The target is the bacterial protein known as Plasmid stabilization system.

Target sequence: MYRVVIQPTAFKLLKEISDRRILKKISDRIDKLKESPEIQGKPLLGELDGYYSVRAVGQRYRIIYAIEQAQVTVMIVALGIRKDGSKQDVYALAKKLLRLGLLDESEEDQDDD

Starting nanobody, numbered sequentially along its chain: EVQLLESGGGLVQPGGSLRLSCAASGFTVSSYLMSWVRQAPGKGPEWVSAIGAYTNSTDYADSVKGRFTISRDNSKNTLYLQMNSLRAEDTAVYYCAKYVLSGGDIDEYRGQGTLVTVSS

Co-folded model of the target and the binder:
């Protein structure tokens, strides 16, 4: 069973959701990623290779995550609506955050002395 | 028992600097999303900065970008907030916070806070 952690990029996006019922549904979907996260989500391709997505709140929202096998941890890195062609689209936001180095500044390559 | 103990607050002149510390016990700071939240007199809480689990991923409120730096020292299990170029508007009680996903809810655990007063 994996631990699930919310990263700053996803946390910022969660704070922007004012509808408490939507927020709860998203949080519930995130919690389910504790079990078998690698088969629940769709592996992403291209720029977002190495990340997964799942649907939330029907089909309107996506949750984007990475699986850190060494720490048995699911890292929630972005979430939001799916709106193709929009800057508010969750995949467009995730790509922007990745290009800024905000999604993958990991300590996993740490120079363990 | 989970504890968060903020320290380093005090009275400082505008333009000055302070470093806040948040000593954590009962959990490993690097394993959780951590943040600084502040509350000015007569106002609601304002998120200031966050640092991610297992990463150096950070984020800041627009009001503090370029002036404040969040960091942690994993060997001391301590979270820091370096505050430079302080302004009167930065006067607040500062809390460090731990975030835990539990039962589909995101729970926030805060310490008691440390007071920062910026006044000439």
């Amino acid at each position: 069973m994996y631990r699930v952690v919310i990263q700053p990029t996803a946390f910022k996006l969660l704070k922007e959701i004012s509808d408490r019922r939507i927020l709860k549904k998203i949080s519930d979907r995130i919690d389910k990623l504790k079990e078998s996260p690698e088969i629940q989500g769709k592996p992403l391709l291209g720029e977002l290779d190495g990340y997964y997505s799942v649907r939330a709140v029907g089909q309107r929202y996506r949750i984007i995550y990475a699986i850190e096998q060494a720490q048995v941890t699911v890292m929630i890195v972005a979430l939001g609506i799916r709106k193709d062609g929009s800057k508010q689209d969750v995949y467009a936001l995730a790509k922007k955050l990745l290009r800024l180095g905000l999604l993958d500044e990991s300590e996993e390559d740490q120079d363990d002395d | 028992e989970v504890q968060l103990l903020e320290s380093g607050g005090g009275l400082v002149q505008p333009g000055g600097s302070l470093r806040l510390s948040c000593a954590a016990s009962g959990f490993t700071v690097s394993s959780y999303l951590m943040s600084w939240v502040r509350q000015a007199p007569g106002k609601g809480p304002e998120w200031v900065s966050a640092i991610g689990a297992y990463t150096n991923s950070t984020d800041y409120a627009d009001s503090v970008k370029g002036r404040f730096t969040i960091s942690r020292d994993n060997s001391k299990n301590t979270l820091y907030l370096q505050m430079n170029s302080l302004r009167a508007e930065d006067t607040a009680v500062y809390y460090c916070a731990k975030y835990v996903l539990s039962g589909g809810d995101i729970d926030e655990y805060r310490g008691q806070g440390t007071l920062v007063t910026v006044s000439s």

All structures and binding effects described here are computed rather than measured.

The edit p.Ser30Arg, in CDR1, is predicted to make the starting binder bind the target better. Binder Ser30 has no stable contact with the target, whereas Arg30 forms a salt bridge with target Glu107, which also gains a hydrogen bond from binder Asn74. The long, positively charged side chain plausibly suits this acidic target loop. The edit is carried forward, and the variant becomes the incumbent, the best design so far.

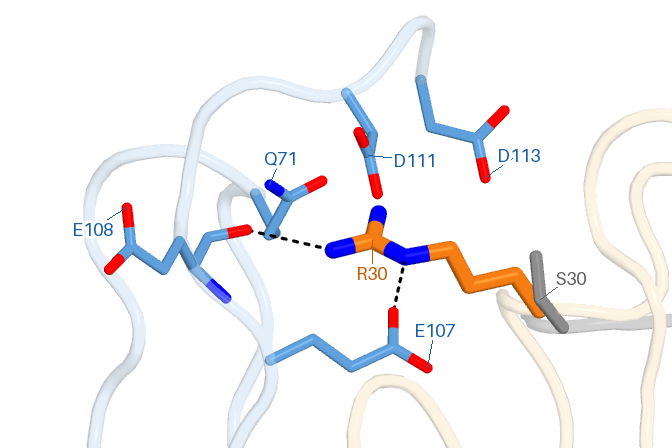
Close-up of p.Ser30Arg, with the old side chain in gray, the new one in orange and target residues, including Gln71, Glu107 and Glu108, in blue. Here and below, any dashes link polar atoms that lie close in one sampled model; the discussion ignores those that don't recur across predictions.

With p.Ser57Glu, in CDR2, the binder is predicted to hold the target more firmly than the incumbent does. Binder Ser57 rests against target Pro8 and hydrogen-bonds to the backbone of target Leu102. Glu57 packs against both, pairs its backbone with that of Leu102, and adds hydrogen bonds to the side chain and backbone of target Thr9. Thr9 lies near the start of a helix, where exposed backbone amides suit a carboxylate, which may explain the gain. Elsewhere, binder Arg30 switches its salt bridge to target Glu105, and binder Asn56 loses contact with that residue. The edit joins p.Ser30Arg in the incumbent.

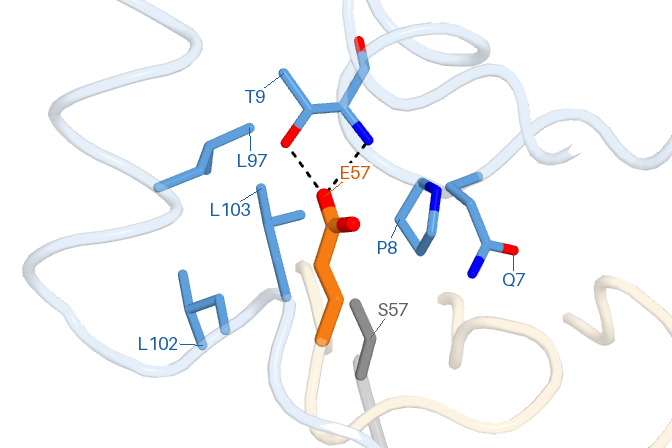
Close-up of p.Ser57Glu with target Gln7, Pro8, Thr9 and Leu102.

The p.Asn56Arg variant, in CDR2, is expected to bind about as strongly as the incumbent. Binder Asn56 hydrogen-bonds to the backbone of target Asp104 and touches target Ser106. Arg56 keeps the main-chain pairing with Asp104 and the Ser106 contact, and adds packing and a backbone bond with target Leu102. Its hydrogen bonds use main-chain atoms, so side-chain identity may matter little here. The edit is not retained.

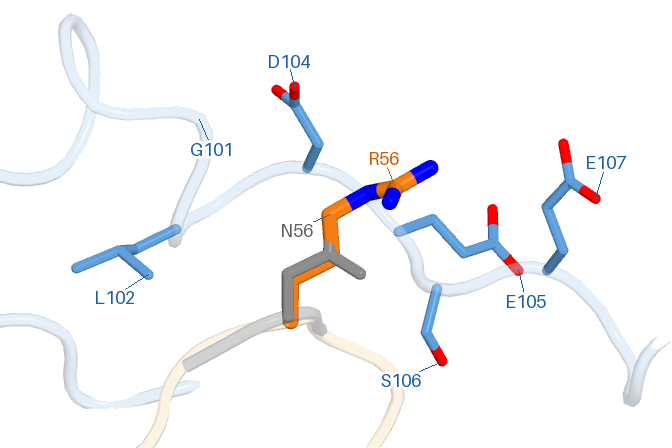
Close-up of p.Asn56Arg with target Leu102, Asp104, Glu105 and Ser106.

Between the incumbent and the CDR2 variant p.Ala53His, the better predicted binder is the incumbent, by a wide margin. Binder Ala53 sits against target Val5 and bonds through its backbone to target Gln7. His53 keeps these contacts, reaches target Thr73 and Met75, and hydrogen-bonds to target Glu68. However, neighbouring binder Tyr54 loses its hold on target Arg3 and Met75. The ring probably crowds a site suited to a methyl group, despite the added contacts.

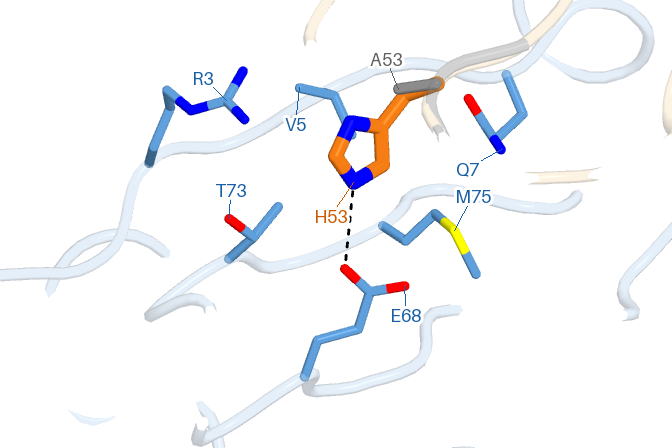
Close-up of p.Ala53His with target Val5, Gln7, Glu68, Thr73 and Met75.

Assessed for binding to the target, the CDR2 variant p.Gly52Val is computed to bind far less strongly than the incumbent. Binder Gly52 only grazes target Gln7 and Pro8. The valine variant yields no reliable bound structure, so its contacts cannot be compared. Glycine may permit a close approach or a loop shape that a branched side chain prevents.

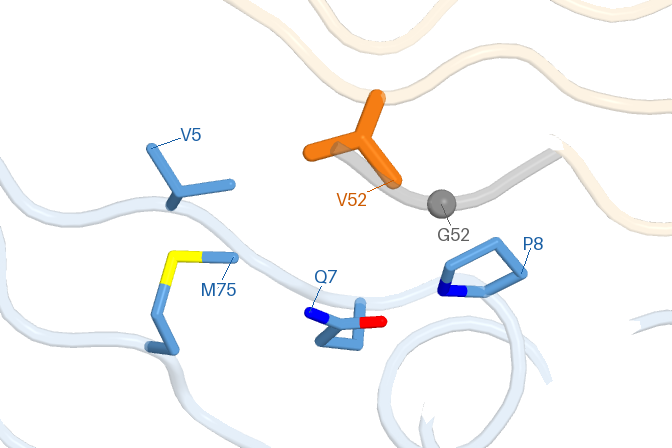
Close-up of p.Gly52Val with target Val5, Gln7, Pro8 and Met75.

Carrying p.Gly52Arg, the binder is expected to attach to the target far less firmly. Again the complex cannot be modelled with confidence, so what replaces glycine's light contact with target Gln7 and Pro8 is unknown. A flexible, charged residue fares poorly just as a branched, nonpolar one does, suggesting that this position has little room for a side chain.

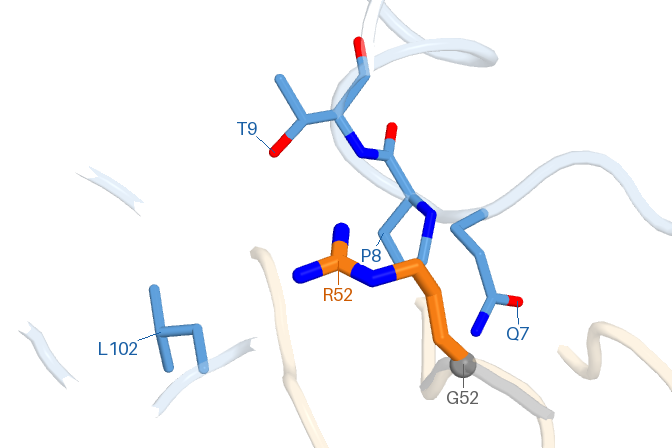
Close-up of p.Gly52Arg, laid onto the earlier design's pose, with target Gln7, Pro8, Thr9 and Leu102.

The CDR3 edit p.Leu101Tyr makes no appreciable difference to predicted binding. Binder Leu101 lies against target Val4, Ile30 and Asp31, with a backbone hydrogen bond to target Lys34. Tyr101 preserves the packing, extends it to target Ile6, and exchanges the Lys34 bond for bonds to Asp31 and the backbone of target Ser27. This partly hydrophobic, partly polar patch appears to accept either large side chain. The incumbent keeps leucine.

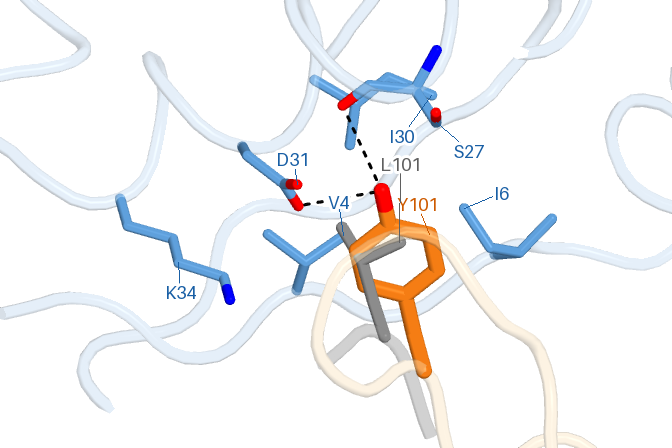
Close-up of p.Leu101Tyr with target Val4, Ile6, Ser27, Ile30, Asp31 and Lys34.

With p.Glu57Arg, the modelled binder holds the target much less firmly. Binder Arg57 touches target Gly101 and Leu102 and bonds to the Gly101 backbone, but gives up glutamate's packing against target Pro8 and its hydrogen bonds to target Thr9. A positive charge is probably a poor match for the start of that helix. New salt bridges from binder Arg30 and Arg72 to target Glu107 do not compensate.

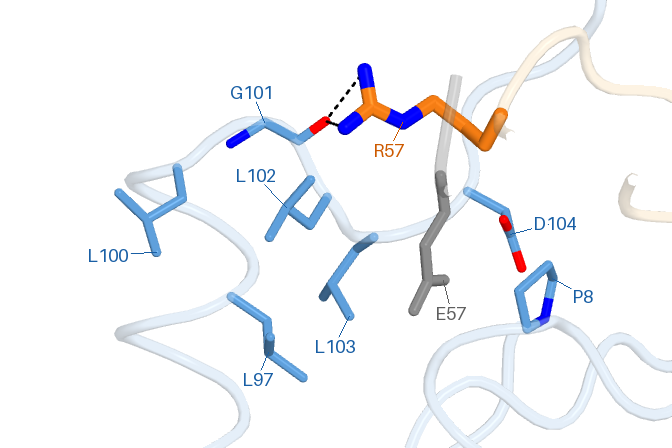
Close-up of p.Glu57Arg with target Pro8, Gly101 and Leu102.

The p.Ala53Ser variant is predicted to bind less strongly than the incumbent. Binder Ser53 makes the same contacts as alanine with target Val5 and Gln7, so these do not explain the decline. Nearby, hydrogen bonds from binder Tyr54 to target Arg3 and from binder Thr55 to target Gln7 disappear, as does the salt bridge from binder Arg30 to target Glu105. Even a hydroxyl may be enough to unsettle a snug, nonpolar site.

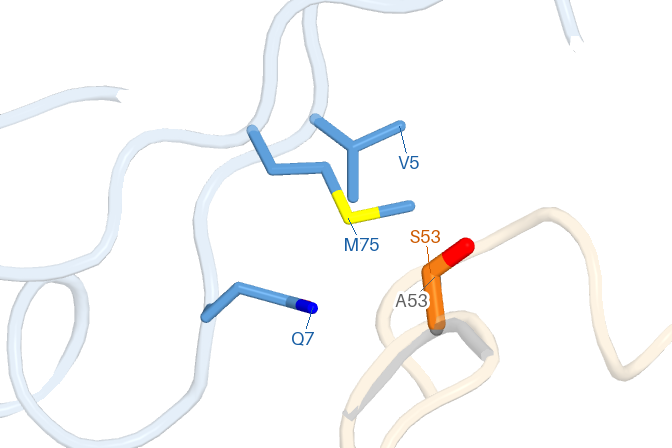
Close-up of p.Ala53Ser with target Val5, Gln7 and Met75.

Of the incumbent and the CDR3 variant p.Gly103Asn, neither is predicted to be the better binder. Both glycine and asparagine at this binder position hydrogen-bond to target Lys24 through the backbone. The added amide finds no target partner, which is consistent with a tolerated but unused side chain. Glycine stays.

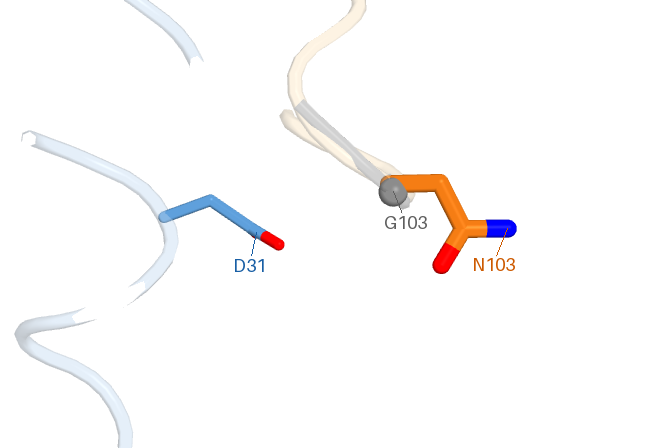
Close-up of p.Gly103Asn with target Asp31.

For the p.Glu57Leu variant, computed binding to the target is weaker than the incumbent's. Binder Leu57 packs against target Pro8, Thr9 and Leu102, covering much the same surface as glutamate, but its side chain cannot hydrogen-bond to Thr9. Binder Thr55 and Asn56 also lose hydrogen bonds to target Gln7 and Asp104, respectively. Packing alone seems unable to replace the carboxylate's polar contacts.

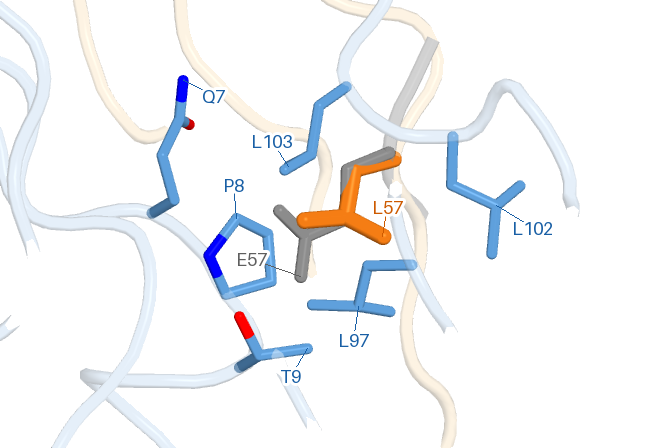
Close-up of p.Glu57Leu with target Gln7, Pro8, Thr9 and Leu102.

Carrying p.Leu33Tyr in CDR1, the binder is predicted to attach less firmly. Binder Leu33 nestles against target Ile6, Gln7, Pro8 and Phe11, and Tyr33 keeps all but Ile6. Binder Ala50 also parts from target Pro8, and binder Trp47 from target Lys15, although binder Ile106 now reaches Phe11. The flat ring probably fits this largely hydrophobic surface less closely than leucine does.

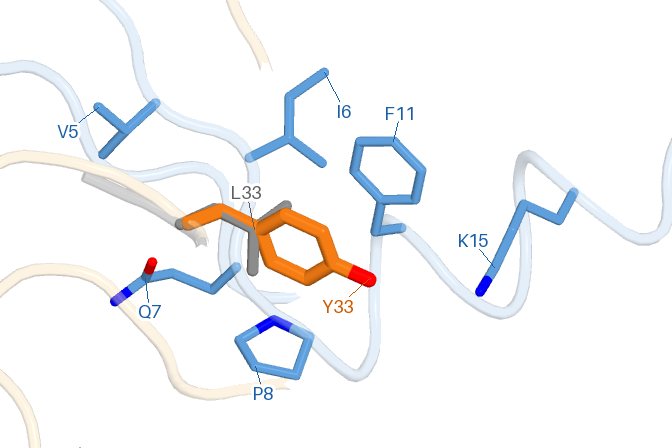
Close-up of p.Leu33Tyr with target Ile6, Gln7, Pro8, Phe11 and Lys15.

The edit p.Ala53Leu makes the binder's predicted binding far worse. No dependable bound arrangement emerges to compare with alanine's contacts at target Val5 and Gln7. Because leucine is also nonpolar, its greater bulk is the likely problem, in keeping with the histidine result.

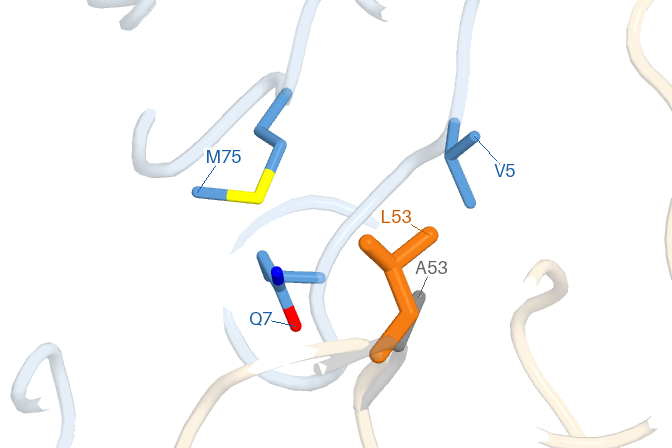
Close-up of p.Ala53Leu with target Val5, Gln7 and Met75.

With p.Asn56Ser, the binder is expected to hold the target about as firmly as the incumbent. Binder Ser56 drops asparagine's contacts with target Asp104 and Ser106 and bonds instead to the backbone of target Gly101, while binder Thr55 comes to rest against Asp104. This target loop seems to offer interchangeable backbone partners. The incumbent keeps asparagine.

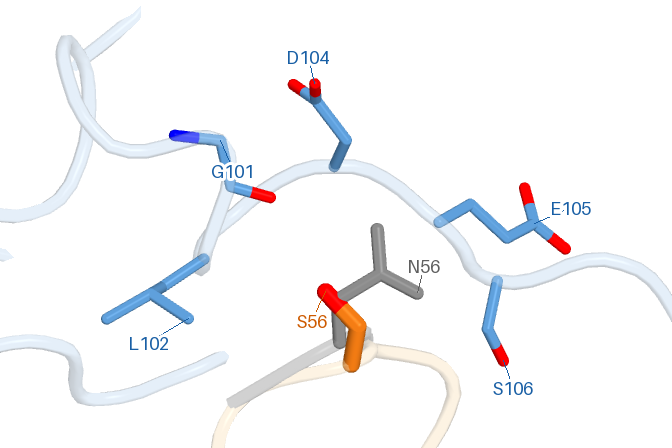
Close-up of p.Asn56Ser with target Gly101, Asp104 and Ser106.

The p.Leu33Ile variant is predicted to bind far less strongly. Like tyrosine, binder Ile33 retains target Gln7, Pro8 and Phe11 but loses target Ile6. Binder Trp47 again leaves target Lys15, and binder Thr55 loses its bond to Gln7. Isoleucine matches leucine in size but branches nearer the backbone, so shape appears to matter beyond hydrophobicity. The contacts do not clearly explain why the penalty exceeds tyrosine's.

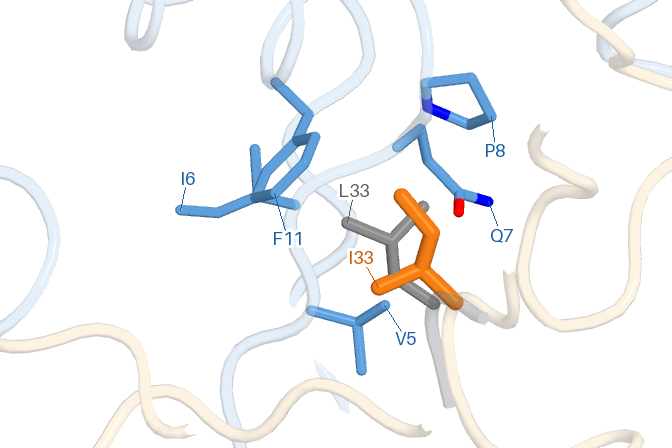
Close-up of p.Leu33Ile with target Ile6, Gln7, Pro8 and Phe11.

Between the incumbent and the p.Glu57Tyr variant, the incumbent is by far the better predicted binder. Binder Tyr57 spreads over target Pro8, Thr9, Leu97 and Leu102 but makes none of glutamate's hydrogen bonds. Binder Leu33 and Thr55 lose contacts with target Gln7, and binder Ala50 with Pro8. The ring may both forfeit the Thr9 bonds and displace surrounding residues.

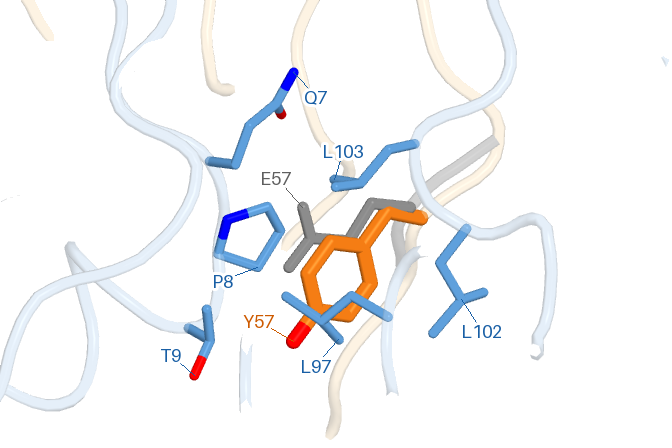
Close-up of p.Glu57Tyr with target Pro8, Thr9, Leu97 and Leu102.

When target binding is assessed for the CDR3 variant p.Ile106Leu, the prediction is about level with the incumbent's. Binder Ile106 touches target Ile6, and Leu106 touches both Ile6 and target Phe11. Either aliphatic side chain appears adequate at this hydrophobic patch, and the added contact brings no evident benefit. The edit is not carried forward.

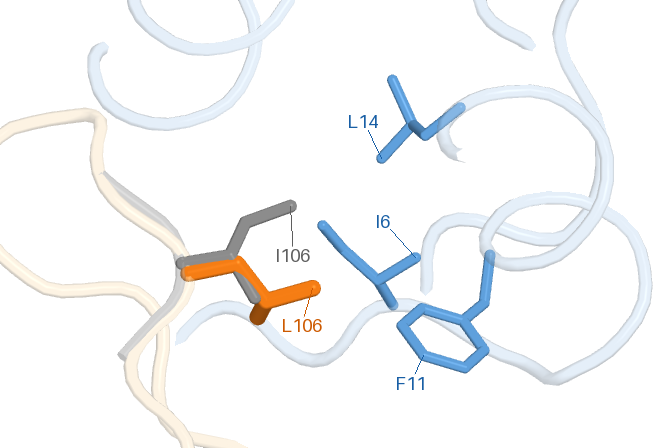
Close-up of p.Ile106Leu with target Ile6, Phe11 and Leu14.

Carrying p.Ala53Arg, the binder is expected to attach much less firmly. Binder Arg53 forms a salt bridge with target Glu68 and touches target Thr73, but abandons alanine's contacts with target Val5 and Gln7. The binder shifts on the target, its Ser31 and Tyr54 losing their hydrogen bonds to target Arg3 and its Trp47 leaving target Lys15. Accommodating the long side chain apparently costs more than the salt bridge returns.

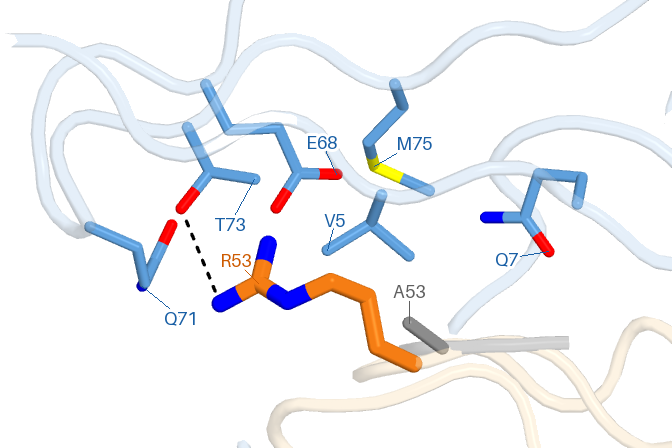
Close-up of p.Ala53Arg with target Val5, Gln7, Glu68 and Thr73.

The best design in the series carries p.Ser30Arg and p.Ser57Glu. It is predicted to bind far better than the starting nanobody, and its interface is modelled with confidence.

Final sequence: EVQLLESGGGLVQPGGSLRLSCAASGFTVRSYLMSWVRQAPGKGPEWVSAIGAYTNETDYADSVKGRFTISRDNSKNTLYLQMNSLRAEDTAVYYCAKYVLSGGDIDEYRGQGTLVTVSS

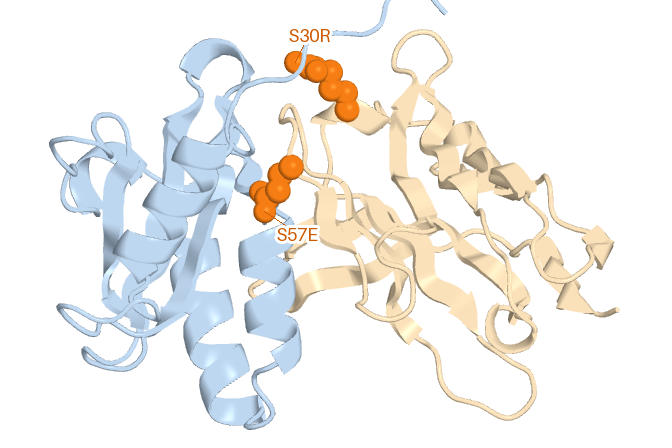
The whole final complex, with the target in pale blue, the binder in pale orange and the side chains that differ from the start as orange spheres.

The predictions favor a binder that fits closely around the target segment from Val5 to Phe11, with polar contacts on either side. On the binder, that means leucine at position 33 to reach target Ile6, glycine at 52, and a small, nonpolar alanine at 53 against target Val5. Glutamate is preferred at binder position 57, where it hydrogen-bonds to target Thr9, and arginine is preferred to serine at 30, facing the target's acidic loop. Other binder positions are more permissive: 56 accepts asparagine, arginine or serine, 101 leucine or tyrosine, 103 glycine or asparagine, and 106 isoleucine or leucine.

The predictions disfavor adding a side chain at binder position 52, bulk or polarity at 53, an aromatic or beta-branched residue at 33, and a positive, aliphatic or aromatic residue at 57. At these positions, modelled binding benefits more from preserving the close fit and its surrounding hydrogen bonds than from reaching additional target residues.